Student: The target is a phage tail assembly chaperone-like domain-containing protein from Desulfovibrio, and the chain shown may be one domain of it.
Target sequence: MSCHVLLNAAGEIDMWDAQPFPGSVEVDYEVVRGWDGRLYKAGEEPTRPAEAIFEVLRASRDVRLAATDKYMLADYPISEGYLAQVKAYRATLRALPEQPGAPWDGGGEATPWPDTPDILQTEQSCA
Starting minibinder sequence: SLLERQVESIVREAFENGETVHEAAEKVKALIRSLGASPEEEDEIKSIFARFLRMYGAMAEAAQ

Predicted structure:
Amino acid sequence: MSCHVLLNAAGEIDMWDAQPFPGSVEVDYEVVRGWDGRLYKAGEEPTRPAEAIFEVLRASRDVRLAATDKYMLADYPISEGYLAQVKAYRATLRALPEQPGAPWDGGGEATPWPDTPDILQTEQSCA
Amino acid sequence: SLLERQVESIVREAFENGETVHEAAEKVKALIRSLGASPEEEDEIKSIFARFLRMYGAMAEAAQ
Repeated sequence: MSCHVLLNAAGEIDMWDAQPFPGSVEVDYEVVRGWDGRLYKAGEEPTRPAEAIFEVLRASRDVRLAATDKYMLADYPISEGYLAQVKAYRATLRALPEQPGAPWDGGGEATPWPDTPDILQTEQSCA
Repeated sequence: SLLERQVESIVREAFENGETVHEAAEKVKALIRSLGASPEEEDEIKSIFARFLRMYGAMAEAAQ
């Protein structure tokens, strides 16, 4: 399979195509997209810095927190038992980025999400 | 499409004005940024750019 790249003045890969195009040079390597969205020679792509993975983890955690915000309202109809579960769930979520091994995969299947509270499962089961 | 017209305009003007492919590529990258394109959309736009570069390059050769 042929690979043809356009390089900028800094020697970075602007684009590539399987067929030659004006300005392109043929290369013997594959081009991959790094975590930063830029193109690299395969094997030279940078590793994702931990800070970027933490940002994704925190964003995903915040979505889960927001799904429980209504239960924290003083007039929301919720039992004390269910409320205690929600509070524990929220506390675990807030502590997640500080746990050993964080940030894992940044909120995916490798992230040790706490079990969702019973009231949240009940309200979402009809969906 | 409007997108294909925008990319074609960049390429056409590059050939008409004697711009380098690198100069045209910078305009395409600026377009990609202005659209907030996803990685998949970026790949599509760059593929469109390569196609027009080949097409206008072939027309320029035929005109000599």
Structures and binding effects alike are computed here, not measured, and they may be mistaken. The first variant carries two mutations, H22Y on the binder's helix 2 and K46R on its helix 3. How does it fare?

Tutor: It is predicted to be very harmful, so the starting design remains the running best. In that design, binder H22 only brushes target L7, N8 and D14. Binder K46 does more: its side chain H-bonds to the backbone of target D14 and packs against target M15. For the variant, the model settles on no dependable placement, so there are no new contacts to compare. K46R keeps the positive charge and H22Y adds a bulkier aromatic ring, but the contacts can't say which mutation does the damage.

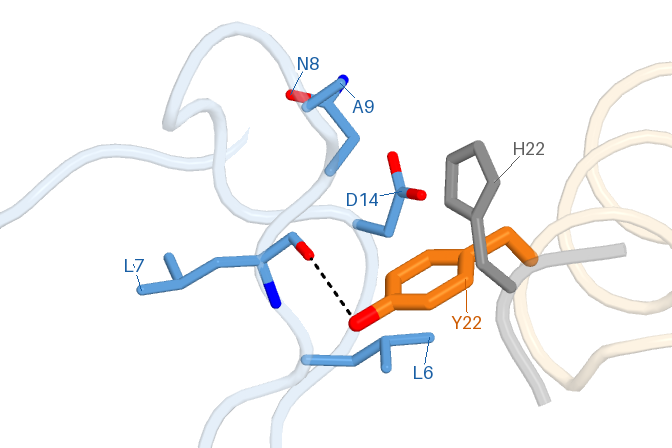
Close-up of H22Y, with the old side chain in gray, the new one in orange, and target residues L6, L7, N8, A9 and D14 in blue. Throughout, dashed lines are the polar contacts of just the one model drawn; the description keeps to bonds found in a majority of the models.

Student: Next, K46 becomes phenylalanine and L53, further along helix 3, becomes alanine: K46F with L53A. Is that better or worse than the start?

Tutor: Neither; the modelled interaction stays about as strong, and the starting design is kept. F46 gives up the H-bond to the backbone of target D14 but packs on target M15, W16 and L39. A53 still touches target P22 but loses L53's contact with target F21. Nearby, binder A25 gains packing on M15 and F49 gains packing on F21, while V21 lets go of target L6. A plausible reading is that greasy contact gained at 46 offsets the lost polar one, though the two mutations aren't separated.

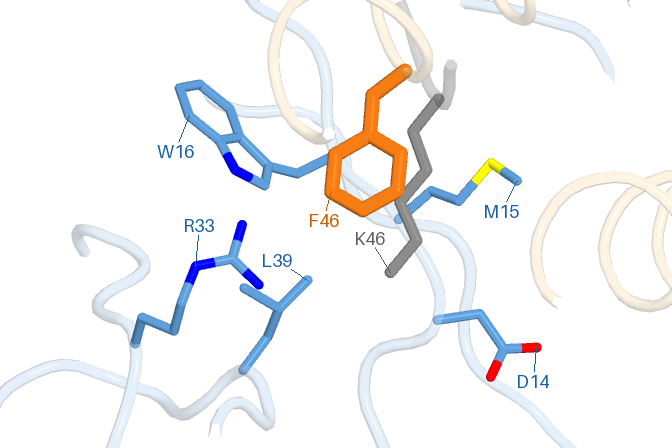
Close-up of K46F beside target residues D14, M15, W16, R33 and L39.

Student: Now H22Q on helix 2 and P39Y on helix 3, again on the starting design. What happens?

Tutor: The modelled interaction gets stronger, and this variant becomes the running best. H22 had only loose contact with the target, whereas the side chain of Q22 H-bonds to the backbone of target L7. At 39, proline packs on target R33; tyrosine keeps that contact and adds target G37. Binder V21 also picks up target G23. The likely reason is that a polar side chain at 22 and a broad aromatic one at 39 each make more of their surroundings, but the gain belongs to the pair.

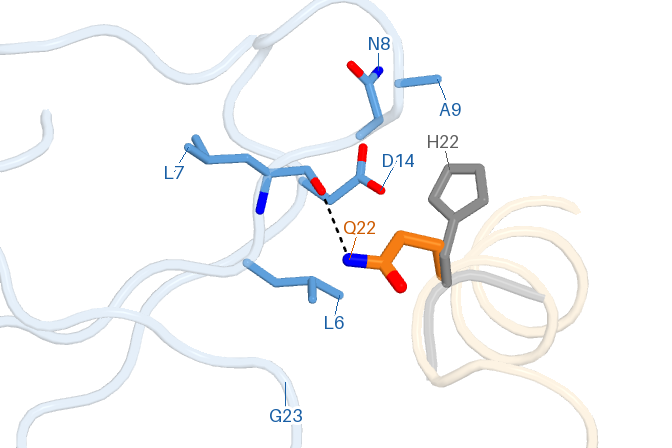
Close-up of H22Q beside target residues L6, L7, N8, A9, D14 and G23.

Student: Building on that, V28L on helix 2 comes with A50R on helix 3. Does swapping a tiny alanine for a long, charged arginine pay off?

Tutor: Yes, the pair is predicted to strengthen binding, and it becomes the new running best. A50 packs only on target F21. R50 keeps F21, adds target M15 and D17, and forms a salt bridge with D17. L28 merely grazes M15, where V28 had no steady contact. Binder R54 also gains an H-bond to the backbone of target Q19, while L53 loses F21. The new contacts at 50 suggest that opposite charge plus reach is the main benefit, although V28L isn't tested alone.

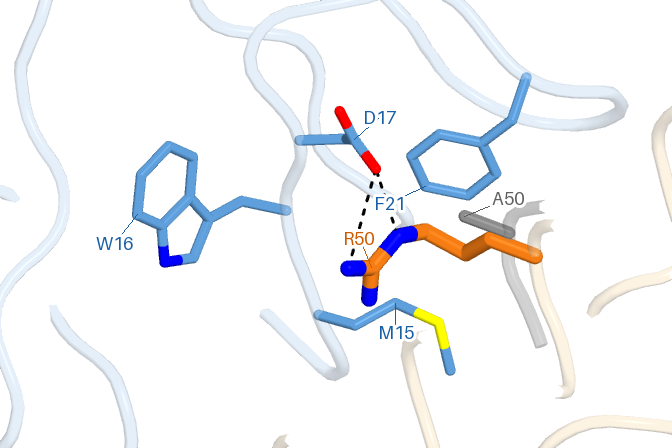
Close-up of A50R beside target residues M15, W16, D17 and F21.

Student: Then what if R50 becomes methionine, long but uncharged, while E42 on the same helix becomes asparagine? That is E42N with R50M.

Tutor: This one is predicted to weaken binding, so the running best stays. E42 forms a salt bridge with target R33, and N42 has no steady contact. M50 still packs on M15, D17 and F21 and even adds target W16, but it can't pair with D17's charge. The extra packing apparently doesn't make up for two lost salt bridges; how much each one costs is unknown.

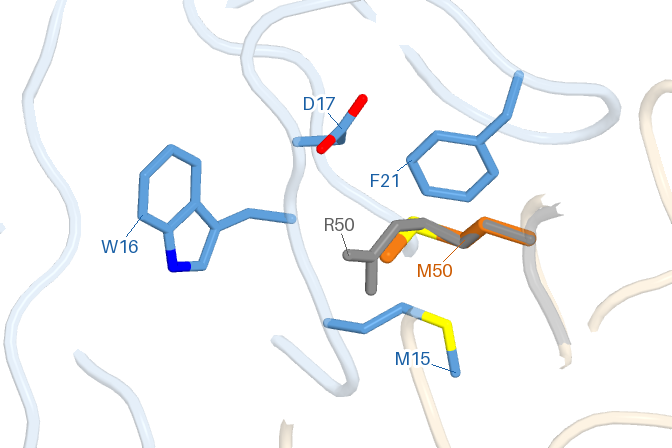
Close-up of R50M beside target residues M15, W16, D17 and F21.

Student: Suppose both positions go back to their starting residues, Q22H and R50A, with L28 and Y39 left in place. Is anything lost?

Tutor: Yes, the variant is predicted to be harmful, and the running best is unchanged. H22 does well here: like Q22, it packs on target L6 and H-bonds to the backbone of L7. A50 keeps D17 and F21 but loses M15 and the salt bridge with D17. Binder L53 regains F21, and V21 loses G23. Since the contacts at 22 look the same, the shortfall more likely comes from 50, where alanine has neither the charge nor the length.

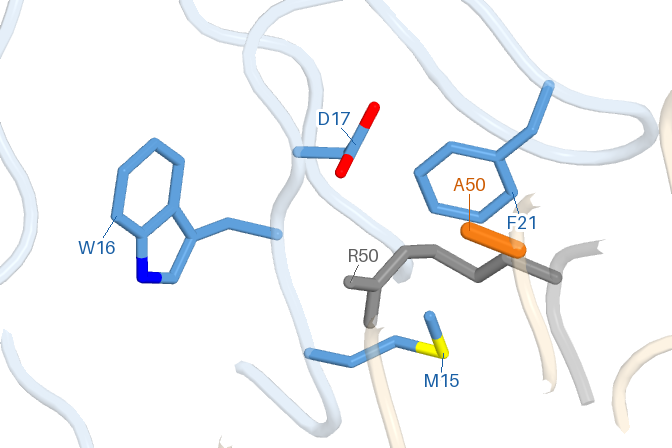
Close-up of R50A beside target residues M15, W16, D17 and F21.

Student: Methionine at 50 again, this time with a larger ring at 53: R50M with L53F. Could phenylalanine compensate?

Tutor: Not according to the model: the interaction gets weaker, and the running best holds. M50 packs on M15, W16, D17 and F21, again without the salt bridge. F53 touches only P22, just as L53 does, so its added bulk brings no new target contact. Binder R54 gains packing on Q19, but V21 loses P22. The missing charge pairing at 50 is a reasonable suspect, with L53F a possible contributor.

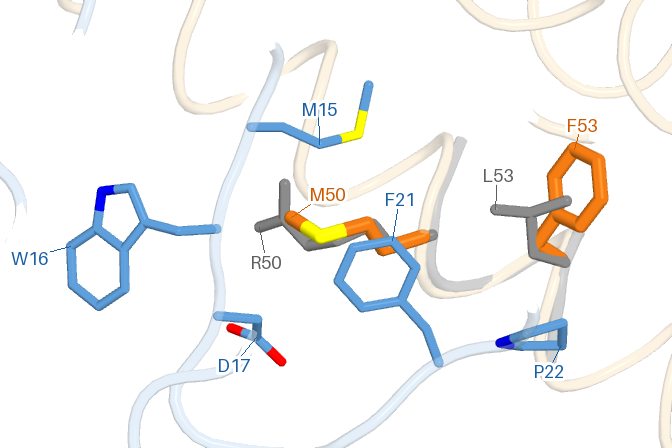
Close-up of R50M and L53F beside target residues M15, W16, D17, F21 and P22.

Student: E26 on helix 2 sits near the acidic D14 of the target. The next variant makes it E26R and also changes R54, on helix 3, to phenylalanine: R54F. Does removing that like charge help?

Tutor: The pair is predicted to weaken binding, so nothing is carried forward. R26 does remove the like charge, yet it finds no steady contact of its own. R54 is a busy residue: it forms a salt bridge with target D17, H-bonds to the backbone of Q19 and P20, and packs on F21. F54 packs on F21 and P22 but loses all the polar contacts. V21 also loses P22. The likely cost is at 54, where a ring can't replace a charge, but E26R isn't cleared.

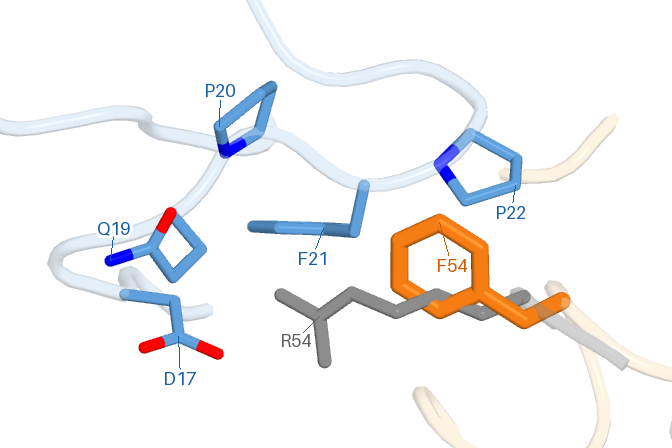
Close-up of R54F beside target residues D17, Q19, P20, F21 and P22.

Student: What about milder-looking changes: E42D, which keeps the negative charge, and R50L?

Tutor: They are predicted to be very harmful together, and the running best stays put. The model gives no trustworthy placement, so the new contacts are unknown. What is at stake is E42's salt bridge with R33, and R50's salt bridge with D17 along with its packing on M15, D17 and F21. Leucine can't supply the charge at 50, which may be part of the answer. Aspartate is shorter than glutamate, but whether that matters here can't be told.

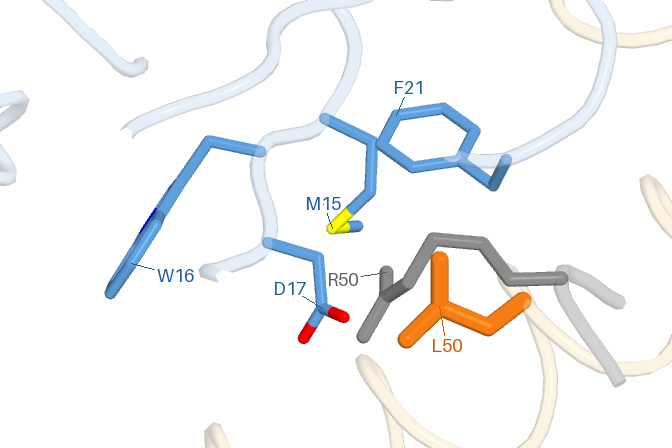
Close-up of R50L beside target residues M15, W16, D17 and F21.

Student: Another glutamate-to-aspartate change, E26D, now joined by L53N. Is position 26 more forgiving?

Tutor: This variant doesn't suggest so: the modelled interaction gets much weaker, and the running best is kept. Once more there is no reliable placement to read. In the running best, E26 lies near D14 with the same charge, which E26D wouldn't change, and L53 packs on P22. Asparagine puts a polar group where a greasy side chain meets a proline, a plausible handicap, though the size of the drop isn't explained.

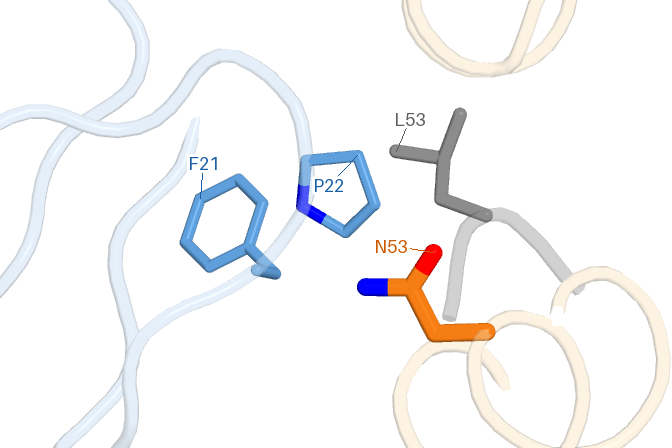
Close-up of L53N beside target residues F21 and P22.

Student: Back to 46, with the largest aromatic: K46W, alongside E42S. Phenylalanine at 46 was tolerated earlier, so is tryptophan?

Tutor: Not in this combination, which is predicted to be harmful; the running best survives. W46 packs on D14 and M15 but loses K46's H-bond to the backbone of D14. It also doesn't reach W16 or L39, as F46 did. S42 drops the salt bridge with R33 and makes no steady contact. Binder Y39 gains an H-bond to the backbone of G37, evidently not enough. Serine's lack of charge is the simplest reason, but W46 may share the blame.

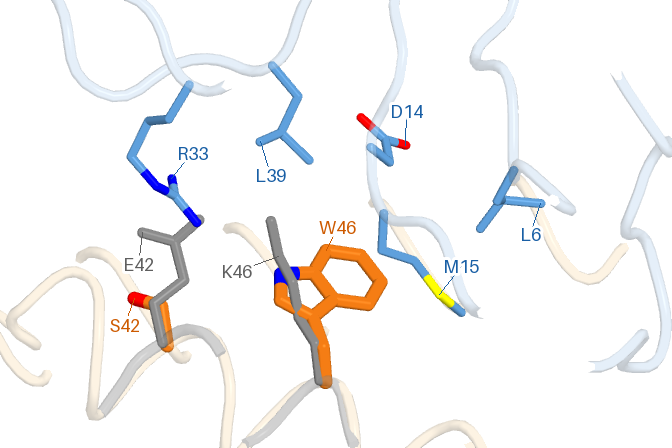
Close-up of K46W and E42S beside target residues L6, D14, M15, R33 and L39.

Student: Histidine at both places, then: E42H and R50H. Can it stand in for either charged residue?

Tutor: The prediction says no, and by a wide margin; the running best is unchanged. No placement can be trusted, so it isn't known what either histidine touches. The mutations replace both residues that hold salt bridges, E42 with R33 and R50 with D17. Histidine isn't negatively charged, so it can't replace E42's pairing with an arginine, and it is shorter than arginine at 50. Either could contribute.

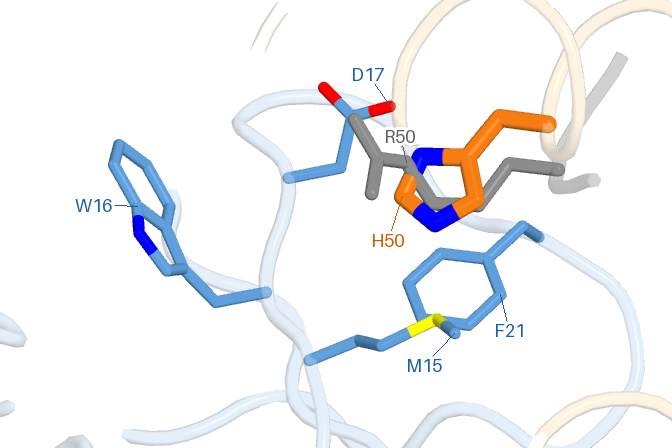
Close-up of R50H beside target residues M15, W16, D17 and F21.

Student: A subtler test: Y39F removes just a hydroxyl, and L53A trims a side chain. Does the model notice?

Tutor: Hardly. The pair is predicted to be harmless, with no real gain, so the running best stays. F39 packs on R33 and G37 just as Y39 does, and A53 keeps the contact with P22. It seems that the ring, not the hydroxyl, does the work at 39, and that 53 tolerates a small nonpolar side chain.

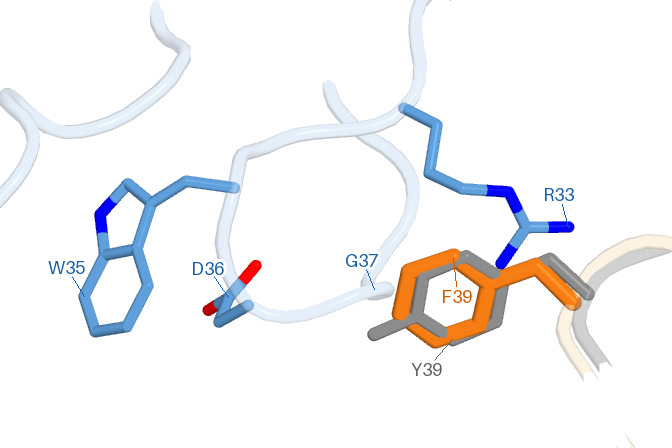
Close-up of Y39F beside target residues R33, W35, D36 and G37.

Student: And if the ring at 39 goes altogether? The variant is Y39K with R54F.

Tutor: The modelled interaction gets weaker, and the running best remains. K39 still packs on R33 but loses G37, and it places a positive charge near another one. F54 only grazes P22, having lost the salt bridge with D17, the H-bonds to the backbone of Q19 and P20, and the packing on F21. The losses at 54 are the more extensive, so they probably weigh heavily, but the two mutations can't be told apart.

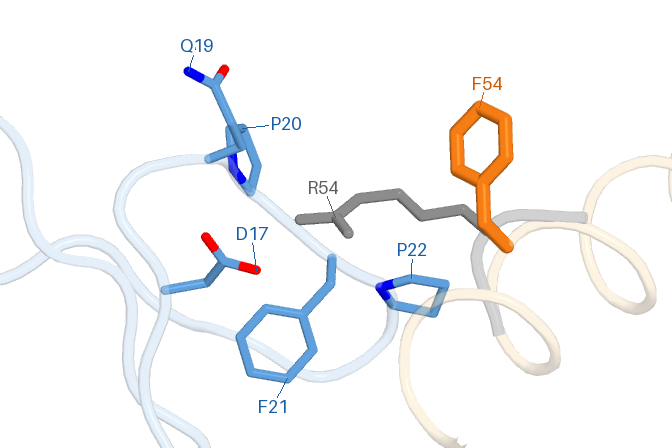
Close-up of R54F beside target residues D17, Q19, P20, F21 and P22.

Student: Next is a charge reversal on helix 2, K29E, with leucine in place of R54: R54L. What does the model make of it?

Tutor: It predicts weaker binding, and the running best is retained. K29 packs on D14 and forms a salt bridge with it; E29 puts a like charge there instead. L54 packs on F21 and P22 but has none of R54's polar contacts. There is some adjustment: binder K46 now forms a salt bridge with D14, and E26 is no longer close to it. However, E42 loses its salt bridge with R33. Both mutations remove a favorable charge pairing, which fits the result.

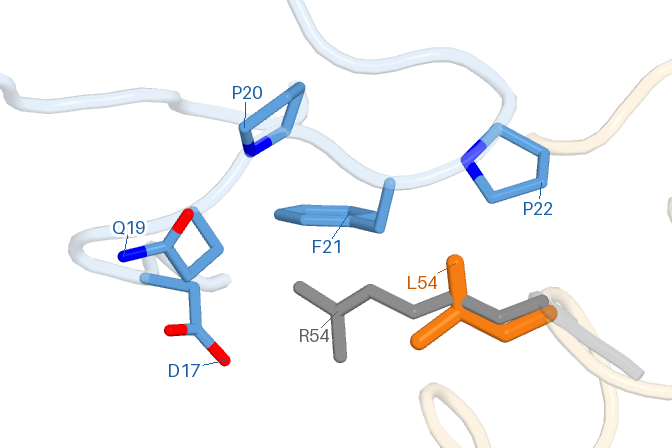
Close-up of R54L beside target residues D17, Q19, P20, F21 and P22.

Student: What if K29 is made neutral rather than reversed, and 53 is stripped to glycine: K29V with L53G?

Tutor: That is predicted to be very harmful, so the running best stands. The model offers no dependable placement. Valine can't form K29's salt bridge with D14, and glycine has no side chain to pack on P22 as L53 does. Glycine also tends to loosen helices, so the damage may not be limited to lost contacts. Which mutation matters more is unresolved.

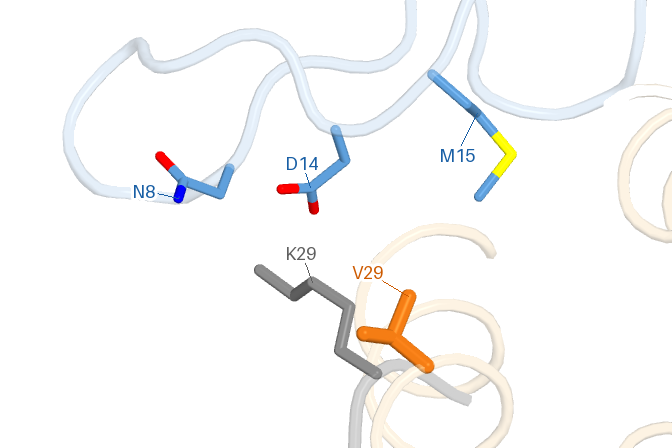
Close-up of K29V, laid onto the earlier design's pose, beside target residues N8, D14 and M15.

Student: So which design comes out on top overall?

Tutor: The one carrying H22Q, P39Y, V28L and A50R, which is predicted to bind far more strongly than the starting design.
Final sequence: SLLERQVESIVREAFENGETVQEAAEKLKALIRSLGASYEEEDEIKSIFRRFLRMYGAMAEAAQ

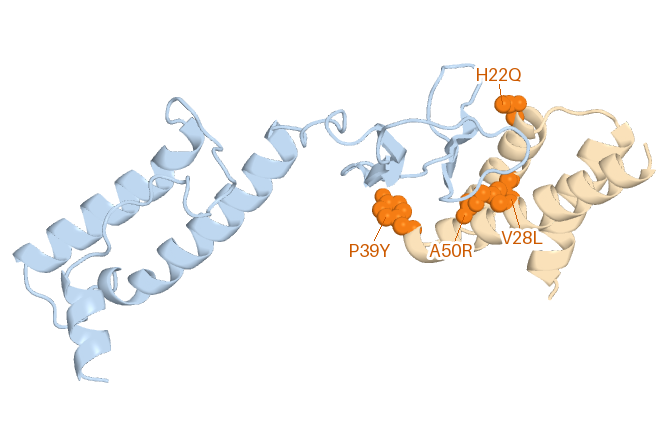
The whole final complex, with the target in pale blue, the binder in pale orange, and the side chains that differ from the start as orange spheres.

Student: What does this target want from a binder, then?

Tutor: Above all, the predictions favor charges matched to the target's own. At 50 and 54, they favor arginine facing D17: every replacement tried at either position comes out weaker, always with a second mutation present. Methionine at 50, and phenylalanine or leucine at 54, can still pack, but they lose the salt bridge. At 42, glutamate facing R33 is favored, and even aspartate appears in a much weaker variant. At 29, lysine suits D14, and neither glutamate nor valine does well in its pair.

Around these, position 39 favors an aromatic ring over R33 and G37, with tyrosine and phenylalanine about equal. Position 22 favors a side chain that H-bonds to the backbone of L7; glutamine does this, and histidine can too. Position 53, against P22, accepts leucine or alanine, while asparagine and glycine appear in much weaker variants. Position 46 is less clear: lysine works and phenylalanine is tolerated, but arginine and tryptophan appear only in weaker pairs.

What to avoid, on these predictions, is trading a salt bridge for greasy packing, or placing negative charge at 29 beside D14. Position 26 is a caution: E26 sits near D14 with like charge, yet neither variant that changes it improves the design. Because the mutations came in pairs, these are leanings, not proofs.